Side-chain replacements in an antibody Fv designed against a fungal thioredoxin domain-containing protein

The starting design was an antibody Fv, made of heavy-chain (HC) and light-chain (LC) variable domains, set against a largely helical patch on a thioredoxin domain-containing protein from Dikarya. All structures and effects on binding described here are predictions made by computer, not measurements.

Target sequence, possibly a single domain of the protein: MPLIEKSYPAIMSAIKGSSLPKTSFLVFYSSIVDGKMWCPDCVDVEPSVREAFDGAEKPEAMLFYVGKKEEWRTPENVARVDWNVRGIPTVIKLEEGKETARVTETEILDKGKWQAFLKN

Starting design: VH: QVQLQESGPGLVAPSQSLSITCTVSGFSLTKDTVNWVRQPPGKGLEWLGMIHKQGWKYYNSALKSRLSISKDNSKSQVFLKMNSLHTDDTARYYCARAKLKKMDYWGQGTTLTVSS VL: DIVLTQSPASLSASVGETVTITCRASGNLKNLVAWYQQKQGKSPQLLVYYASNLADGVPSRFSGSGSGTQYSLKINSLQPEDFGSYYCQHPSSSSSTFGGGTKLEIK

Structure prediction before any mutation:
């Protein structure tokens, strides 16, 4: 499946309606400002995340941009409130719509930890 | 082969400005970040700042008012400028490549002495 | 701003001994910790990154460990070439901080 942005209502609707594959992923990134993500850490992990999820034979992943810097810093941000995302980038593994694991920048950059996270 | 080499004036009077050039080879400044680090004689390492592969610049908060970092991607050069020098700025100045937050290659450093 | 406190500041040890150097942080480092070796008159060299990964060419007698706010570098069976200074480092997205260093001297 192509790795494409989904709105937050679309993500929650897919989870609630059980329309996801058994294993799926959520990717939380900073939003694009002036043609690029404003968080350098998100830029750094982007190639690894694209390699893992962007393509016809790749696991299902839903991409959510958390907002501009000001929106991200607000404690009411839906990623913080609903998913307890404390930093970006964050990738969450879902099994039958429920979180079973998550990784942040360091684990994504660490090839061994990233590969272990992507497997069952 | 990744290499970094610093080039600077060696000796500078107080209140003047420092300009150091880091010339790199074996990697592109558009793909990796470069950091500036100094070490006063007999003392530890002090991070000065960095220029991200995307062009963002970050500085040590204590020195930010006196520092400027820039680069020329086509010449493979990174520039450090420091204004209003003090004798306390006497140190060995390094540039180092960071790939995904690993400073894996360092230049040999260039010594700056700030003296009357 | 994150503060790194490295201990001990200096350490004397004999060839063949095992030593441990610690790095304590004022906040959670999320395993973004590197260790560097600096021999006298030379540039620093990366030993460990992401808390526990050995850099290429680093002997297996070096190991890094830790989580949260506390990290360690362990050197098993010290060799003559291991004497020098050691620094921990935390890189963030917008800054970097070094520990104060540990000077490892031959006893």
């Amino acid at each position: 499946m192509p790795l494409i942005e989904k709105s937050y209502p679309a993500i929650m609707s897919a989870i609630k309606g059980s329309s996801l594959p058994k294993t799926s992923f959520l990717v939380f990134y900073s939003s694009i400002v002036d043609g690029k993500m404003w968080c350098p850490d998100c830029v750094d992990v982007e190639p690894s995340v694209r390699e893992a999820f962007d393509g016809a034979e790749k696991p299902e992943a839903m991409l959510f941009y958390v907002g501009k810097k000001e929106e991200w810093r607000t404690p009411e941000n839906v990623a913080r409130v609903d998913w307890n995302v404390r930093g970006i980038p964050t990738v969450i593994k879902l099994e039958e719509g429920k979180e079973t694991a998550r990784v942040t920048e360091t684990e994504i950059l660490d090839k061994g930890k990233w590969q272990a996270f992507l497997k069952n | 082969q990744v290499q970094l080499q610093e080039s600077g004036p060696g000796l500078v009077a107080p209140s003047q400005s420092l300009s150091i050039t880091c010339t790199v080879s074996g990697f592109s400044l558009t793909k990796d970040t470069v950091n500036w680090v100094r070490q006063p004689p007999g003392k530890g390492l002090e991070w000065l700042g960095m220029i991200h592969k995307q062009g963002w610049k970050y500085y040590n908060s204590a020195l930010k008012s006196r520092l400027s970092i820039s680069k020329d991607n086509s010449k493979s050069q990174v520039f450090l400028k420091m204004n209003s020098l003090h004798t306390d700025d006497t140190a060995r100045y390094y540039c180092a490549r960071a790939k995904l937050k690993k400073m894996d290659y360092w230049g040999q450093g260039t010594t700056l002495t700030v003296s009357s | 701003d994150i503060v790194l406190t490295q201990s001990p500041a200096s350490l004397s040890a004999s060839v063949g001994e095992t030593v441990t150097i610690t790095c304590r942080a004022s906040g959670n480092l999320k395993n973004l910790v590197a260790w560097y070796q600096q021999k006298q008159g030379k540039s620093p060299q990366l030993l460990v990154y992401y808390a526990s990964n050995l850099a290429d060419g680093v002997p297996s007698r070096f190991s890094g460990s830790g989580s949260g706010t506390q990290y360690s570098l362990k050197i098993n069976s010290l060799q003559p070439e291991d004497f020098g200074s050691y620094y921990c480092q935390h890189p963030s997205s917008s800054s970097s901080t070094f520990g104060g260093g540990t000077k490892l001297e031959i006893k």

Residues are numbered sequentially along each chain, not by an antibody scheme. Binder residues are marked HC or LC, and unmarked residues belong to the target.

CDR-H2 lay along the stretch from Lys36 to Asp44. HC His52 rested on Pro40 and hydrogen-bonded to Asp44, which also formed a salt bridge with HC Lys53. HC Gln54 touched Val43 and made a backbone hydrogen bond with Lys36, while HC Trp56 covered Lys36, Pro40 and Val43. In CDR-H3, HC Leu100 sat against Asp44 and Leu109, and HC Lys101 paired with Asp41 and Glu105. The light chain met the neighbouring helix: LC Lys30 and LC Leu32 at Thr106, LC Tyr50 across Thr106, Leu109 and Asp110, and LC Asn53 through a hydrogen bond to Asp110. This design served as the first lead.

The variant LC K30G, in CDR-L1, underperformed the current lead in silico. LC Lys30 had made a backbone hydrogen bond with Thr106, whereas the glycine variant could not be placed reliably on the target. Glycine retains the backbone groups but adds flexibility and removes a positive charge, either of which might matter beside this acidic surface.

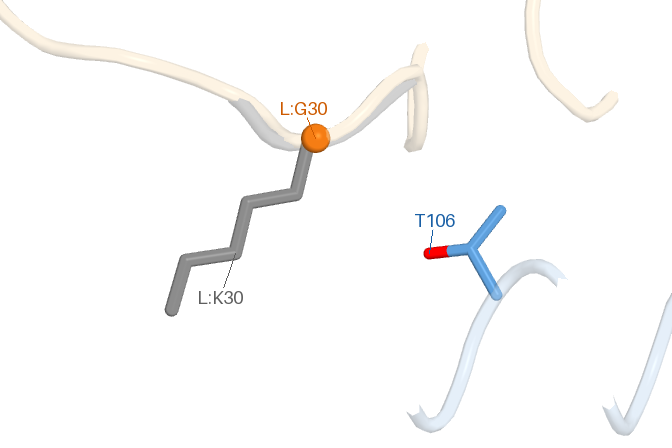
LC K30G near Thr106, with the variant laid onto the earlier design's pose, the old side chain in gray, the new residue in orange and the target in blue. In every panel, a dashed line is a polar contact in that particular model; the discussion ignores those that don't recur across predictions.

LC L32Y, in the same loop, was predicted to impair binding. The leucine had rested against Thr106, and with tyrosine no dependable binding arrangement emerged. A larger, rigid ring may have been hard to fit where a branched aliphatic side chain had sat.

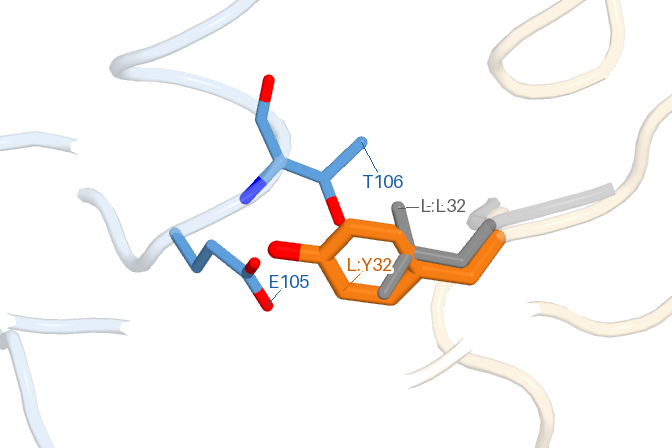
LC L32Y near Glu105 and Thr106, with the variant laid onto the earlier design's pose.

Predicted binding was weaker with LC Y50G in CDR-L2. The tyrosine had spanned Thr106, Leu109 and Asp110, and without it the model of the complex became uncertain. An aromatic ring offers a broad surface to the side of a helix, and glycine presumably left that surface uncovered.

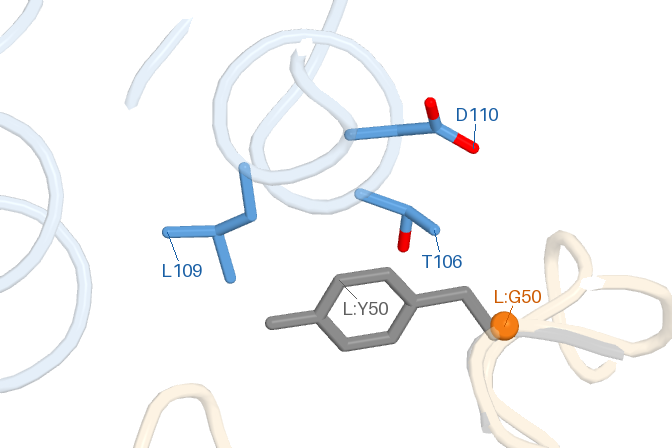
LC Y50G with Thr106, Leu109 and Asp110, the variant laid onto the earlier design's pose.

In CDR-H3, HC L100N underperformed in silico. The leucine had nestled against Asp44 and Leu109, but the asparagine variant yielded no trustworthy pose. Asparagine is similar in size but polar, so it was probably a poor partner for the hydrocarbon side chain of Leu109.

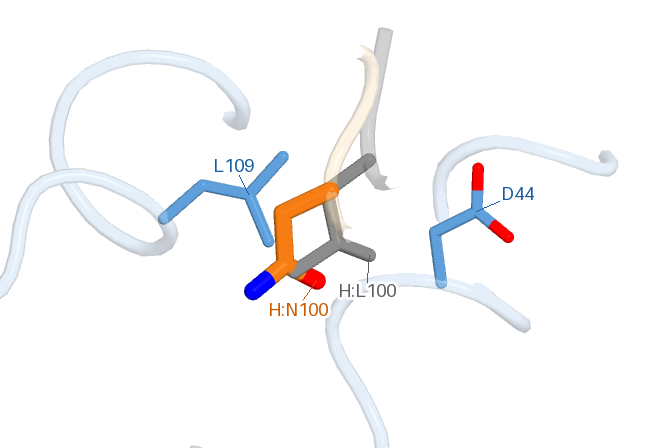
HC L100N with Asp44 and Leu109.

Placing an aromatic ring there, as HC L100Y, was predicted to impair binding as well. The position of the Fv was again unresolved, so nothing could be assigned in place of the leucine's contacts. Tyrosine has ample nonpolar surface, which suggested that size and shape also counted at this site.

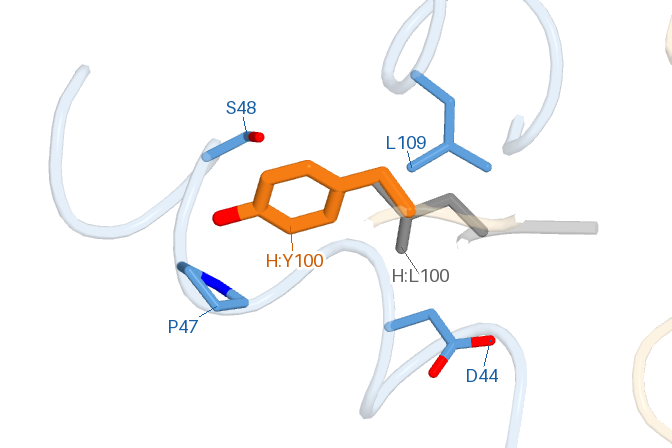
HC L100Y with Asp44, Pro47, Ser48 and Leu109.

LC K30L gave weaker predicted binding than the current lead. Where lysine had allowed the backbone hydrogen bond with Thr106, leucine left the docking in doubt. Leucine lacks the flexibility of glycine, so the loss of charge common to both replacements was a plausible cause, although no side-chain contact confirmed it.

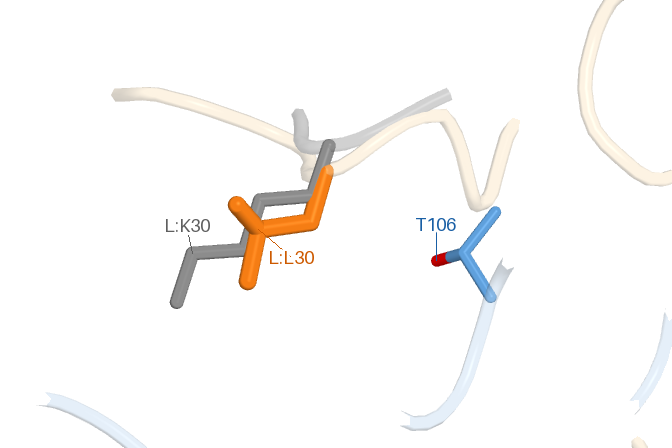
LC K30L beside Thr106.

The variant HC L100K underperformed in silico. In principle, lysine could have exchanged the leucine's packing for a salt bridge with Asp44, but no credible complex was obtained. Taken with asparagine and tyrosine, it suggested that the space beside Leu109 suited a compact, nonpolar side chain despite the adjacent acid.

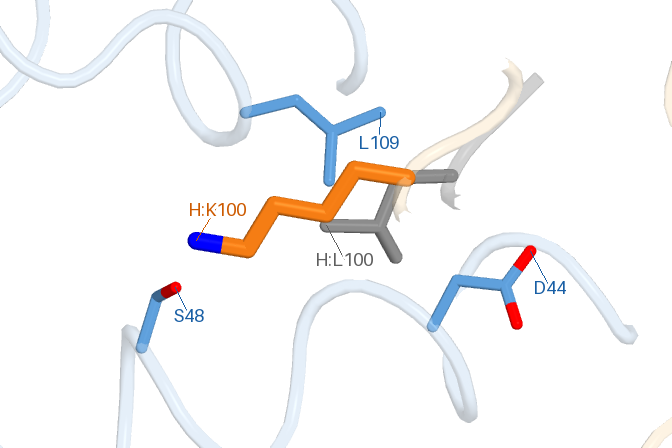
HC L100K with Asp44, Ser48 and Leu109.

HC Q54E, in CDR-H2, was predicted to improve binding and became the current lead. Glutamate preserved the glutamine's backbone hydrogen bond with Lys36 and its contact with Val43, while adding packing and a salt bridge with Lys36. The two side chains have nearly the same shape, so the gain probably came from placing a negative charge beside a basic residue at the edge of an otherwise acidic site.

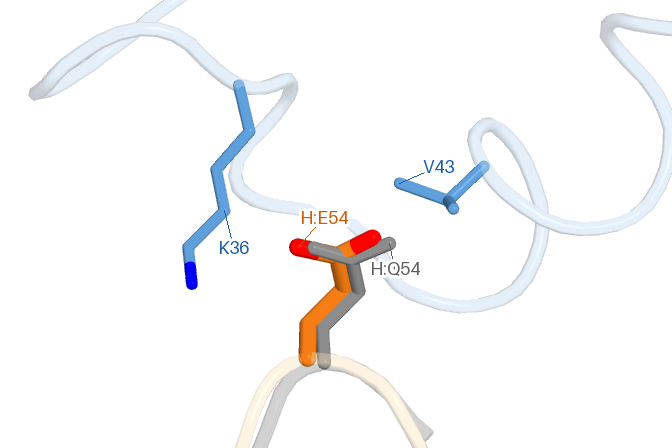
HC Q54E with Lys36 and Val43.

With LC S95Q in CDR-L3, predicted binding was much stronger, and this replacement joined HC Q54E in the lead. Neither serine nor glutamine made a persistent contact with the target. Elsewhere, LC Ser93 gained a hydrogen bond to Asp41, LC Tyr50 recovered the contact with Thr106 seen in the starting design, and LC Lys30 lost its backbone hydrogen bond. The glutamine may have altered the loop or the seating of the light chain, but the contacts did not establish why the effect was so large.

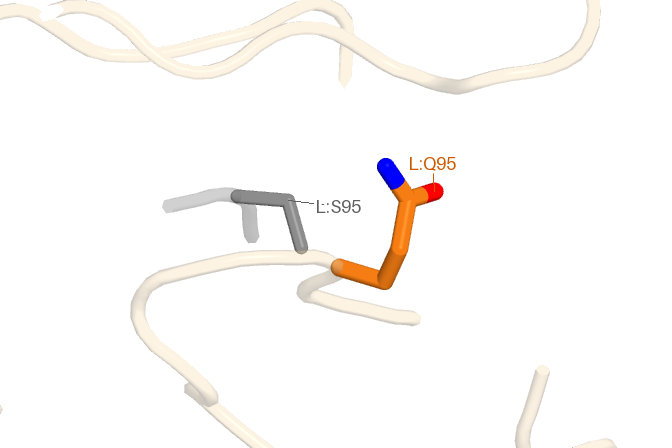
LC S95Q, with no target residue close enough to be drawn.

HC Y58W underperformed the current lead in silico. In the lead, this CDR-H2 tyrosine lay against Pro40, whereas tryptophan only grazed it. Aromatic rings often pack well against proline, but the bulkier indole apparently could not take up the same position.

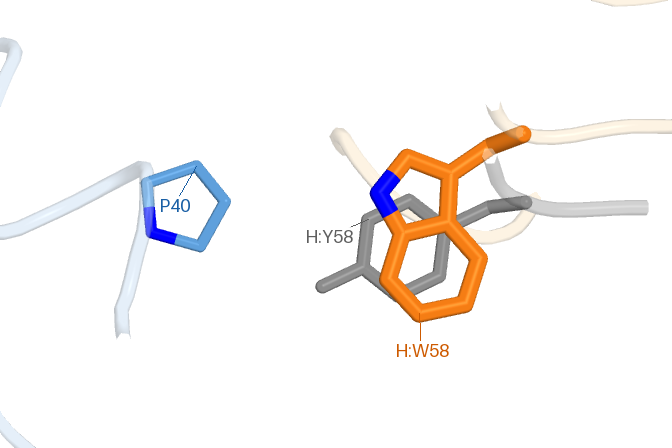
HC Y58W beside Pro40.

Predicted binding was stronger with HC K53R, also in CDR-H2, and the replacement was carried into the lead. Both lysine and arginine formed a salt bridge with Asp44, so the gain involved no new partner. The flat guanidinium group of arginine can engage both oxygens of a carboxylate, which may have given the existing pair a better geometry.

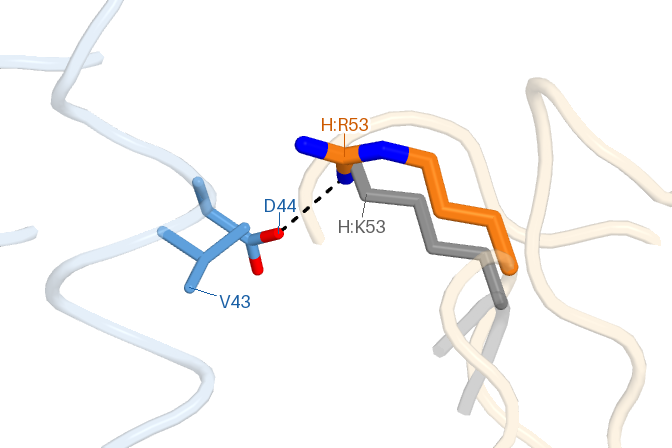
HC K53R with Val43 and Asp44.

The same exchange in CDR-H3, HC K101R, was predicted to impair binding. Lysine had bridged Asp41 and Glu105, and arginine kept these partners while also reaching Asp44. The contacts alone therefore did not explain the result. The larger group may have fitted less well or competed with HC Arg53 for Asp44, and an additional salt bridge was evidently no guarantee of a better prediction.

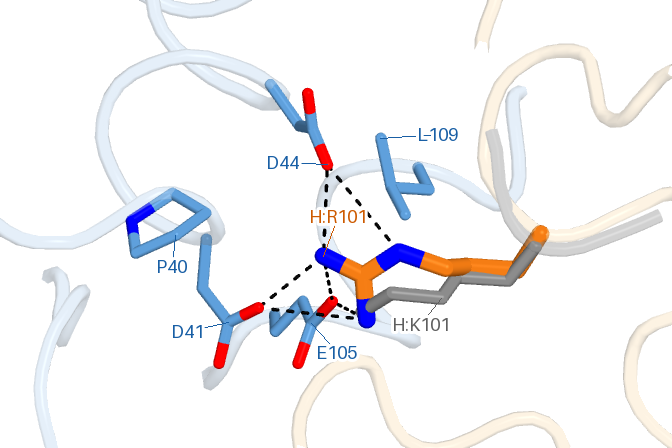
HC K101R with Pro40, Asp41, Asp44, Glu105 and Leu109.

HC R53N underperformed in silico. The arginine's salt bridge with Asp44 disappeared, and the shorter, neutral asparagine found no lasting partner. A hydrogen bond from LC Asn53 to Asp110 reappeared but did not make up the difference. Together with the lysine comparison, this pointed to a preference for a long, positively charged side chain opposite Asp44.

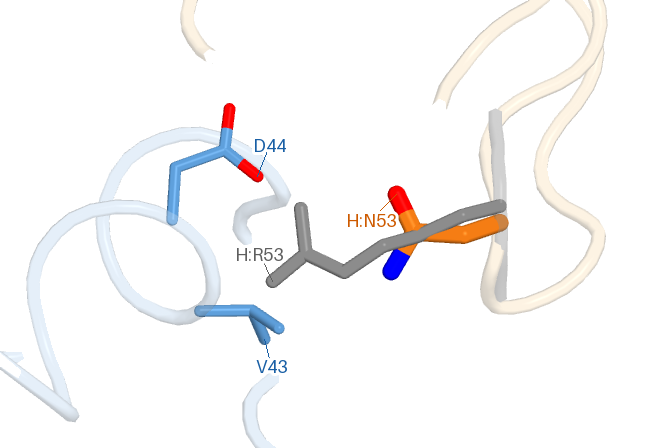
HC R53N with Val43 and Asp44.

For HC W56Q in CDR-H2, predicted binding was weaker than for the current lead. Tryptophan had covered Lys36, Trp38, Pro40 and Val43, whereas glutamine merely brushed Met37, Trp38, Pro40 and Val43. HC His52 and HC Glu54 picked up contacts with Val43, but these apparently could not substitute for a broad ring over this largely nonpolar patch.

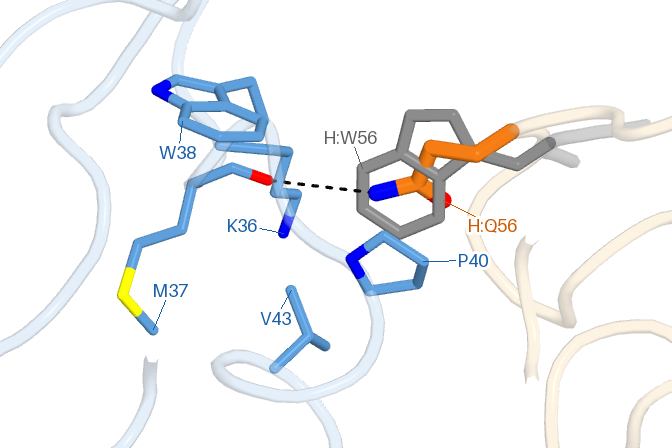
HC W56Q with Lys36, Met37, Trp38, Pro40 and Val43.

The best design overall combined HC K53R+Q54E with LC S95Q. It far outperformed the starting design in silico, and its interface was modelled with confidence.

Final design: VH: QVQLQESGPGLVAPSQSLSITCTVSGFSLTKDTVNWVRQPPGKGLEWLGMIHREGWKYYNSALKSRLSISKDNSKSQVFLKMNSLHTDDTARYYCARAKLKKMDYWGQGTTLTVSS VL: DIVLTQSPASLSASVGETVTITCRASGNLKNLVAWYQQKQGKSPQLLVYYASNLADGVPSRFSGSGSGTQYSLKINSLQPEDFGSYYCQHPSSSQSTFGGGTKLEIK

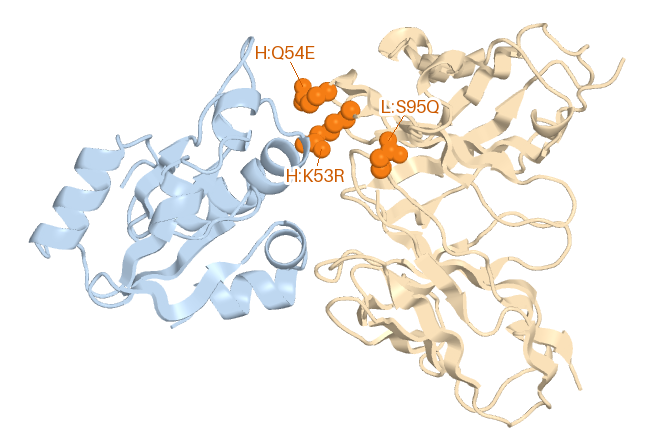
The whole final complex, with the target in pale blue, the binder in pale orange and the side chains that differ from the start as orange spheres.

For this target, the predictions favored positive charge at the acidic centre of the site: HC Arg53 opposite Asp44, supported by a hydrogen bond from HC His52, and HC Lys101 between Asp41 and Glu105. Around that centre they favored well-fitted packing, with HC Trp56 over the patch from Lys36 to Val43, HC Tyr58 on Pro40, HC Leu100 against Leu109, and LC Tyr50 along Thr106, Leu109 and Asp110. Glutamate was preferred at HC 54, although only its backbone hydrogen bond with Lys36 persisted in the final model. Glutamine at LC 95 appeared to help indirectly, accompanied by the hydrogen bond from LC Ser93 to Asp41.

The predictions argued against removing the rings at HC 56 and LC 50, enlarging the side chains at HC 58, HC 101 and LC 32, or putting a polar, charged or aromatic residue at HC 100. They also favored keeping a positive charge at HC 53 and, on less direct evidence, at LC 30.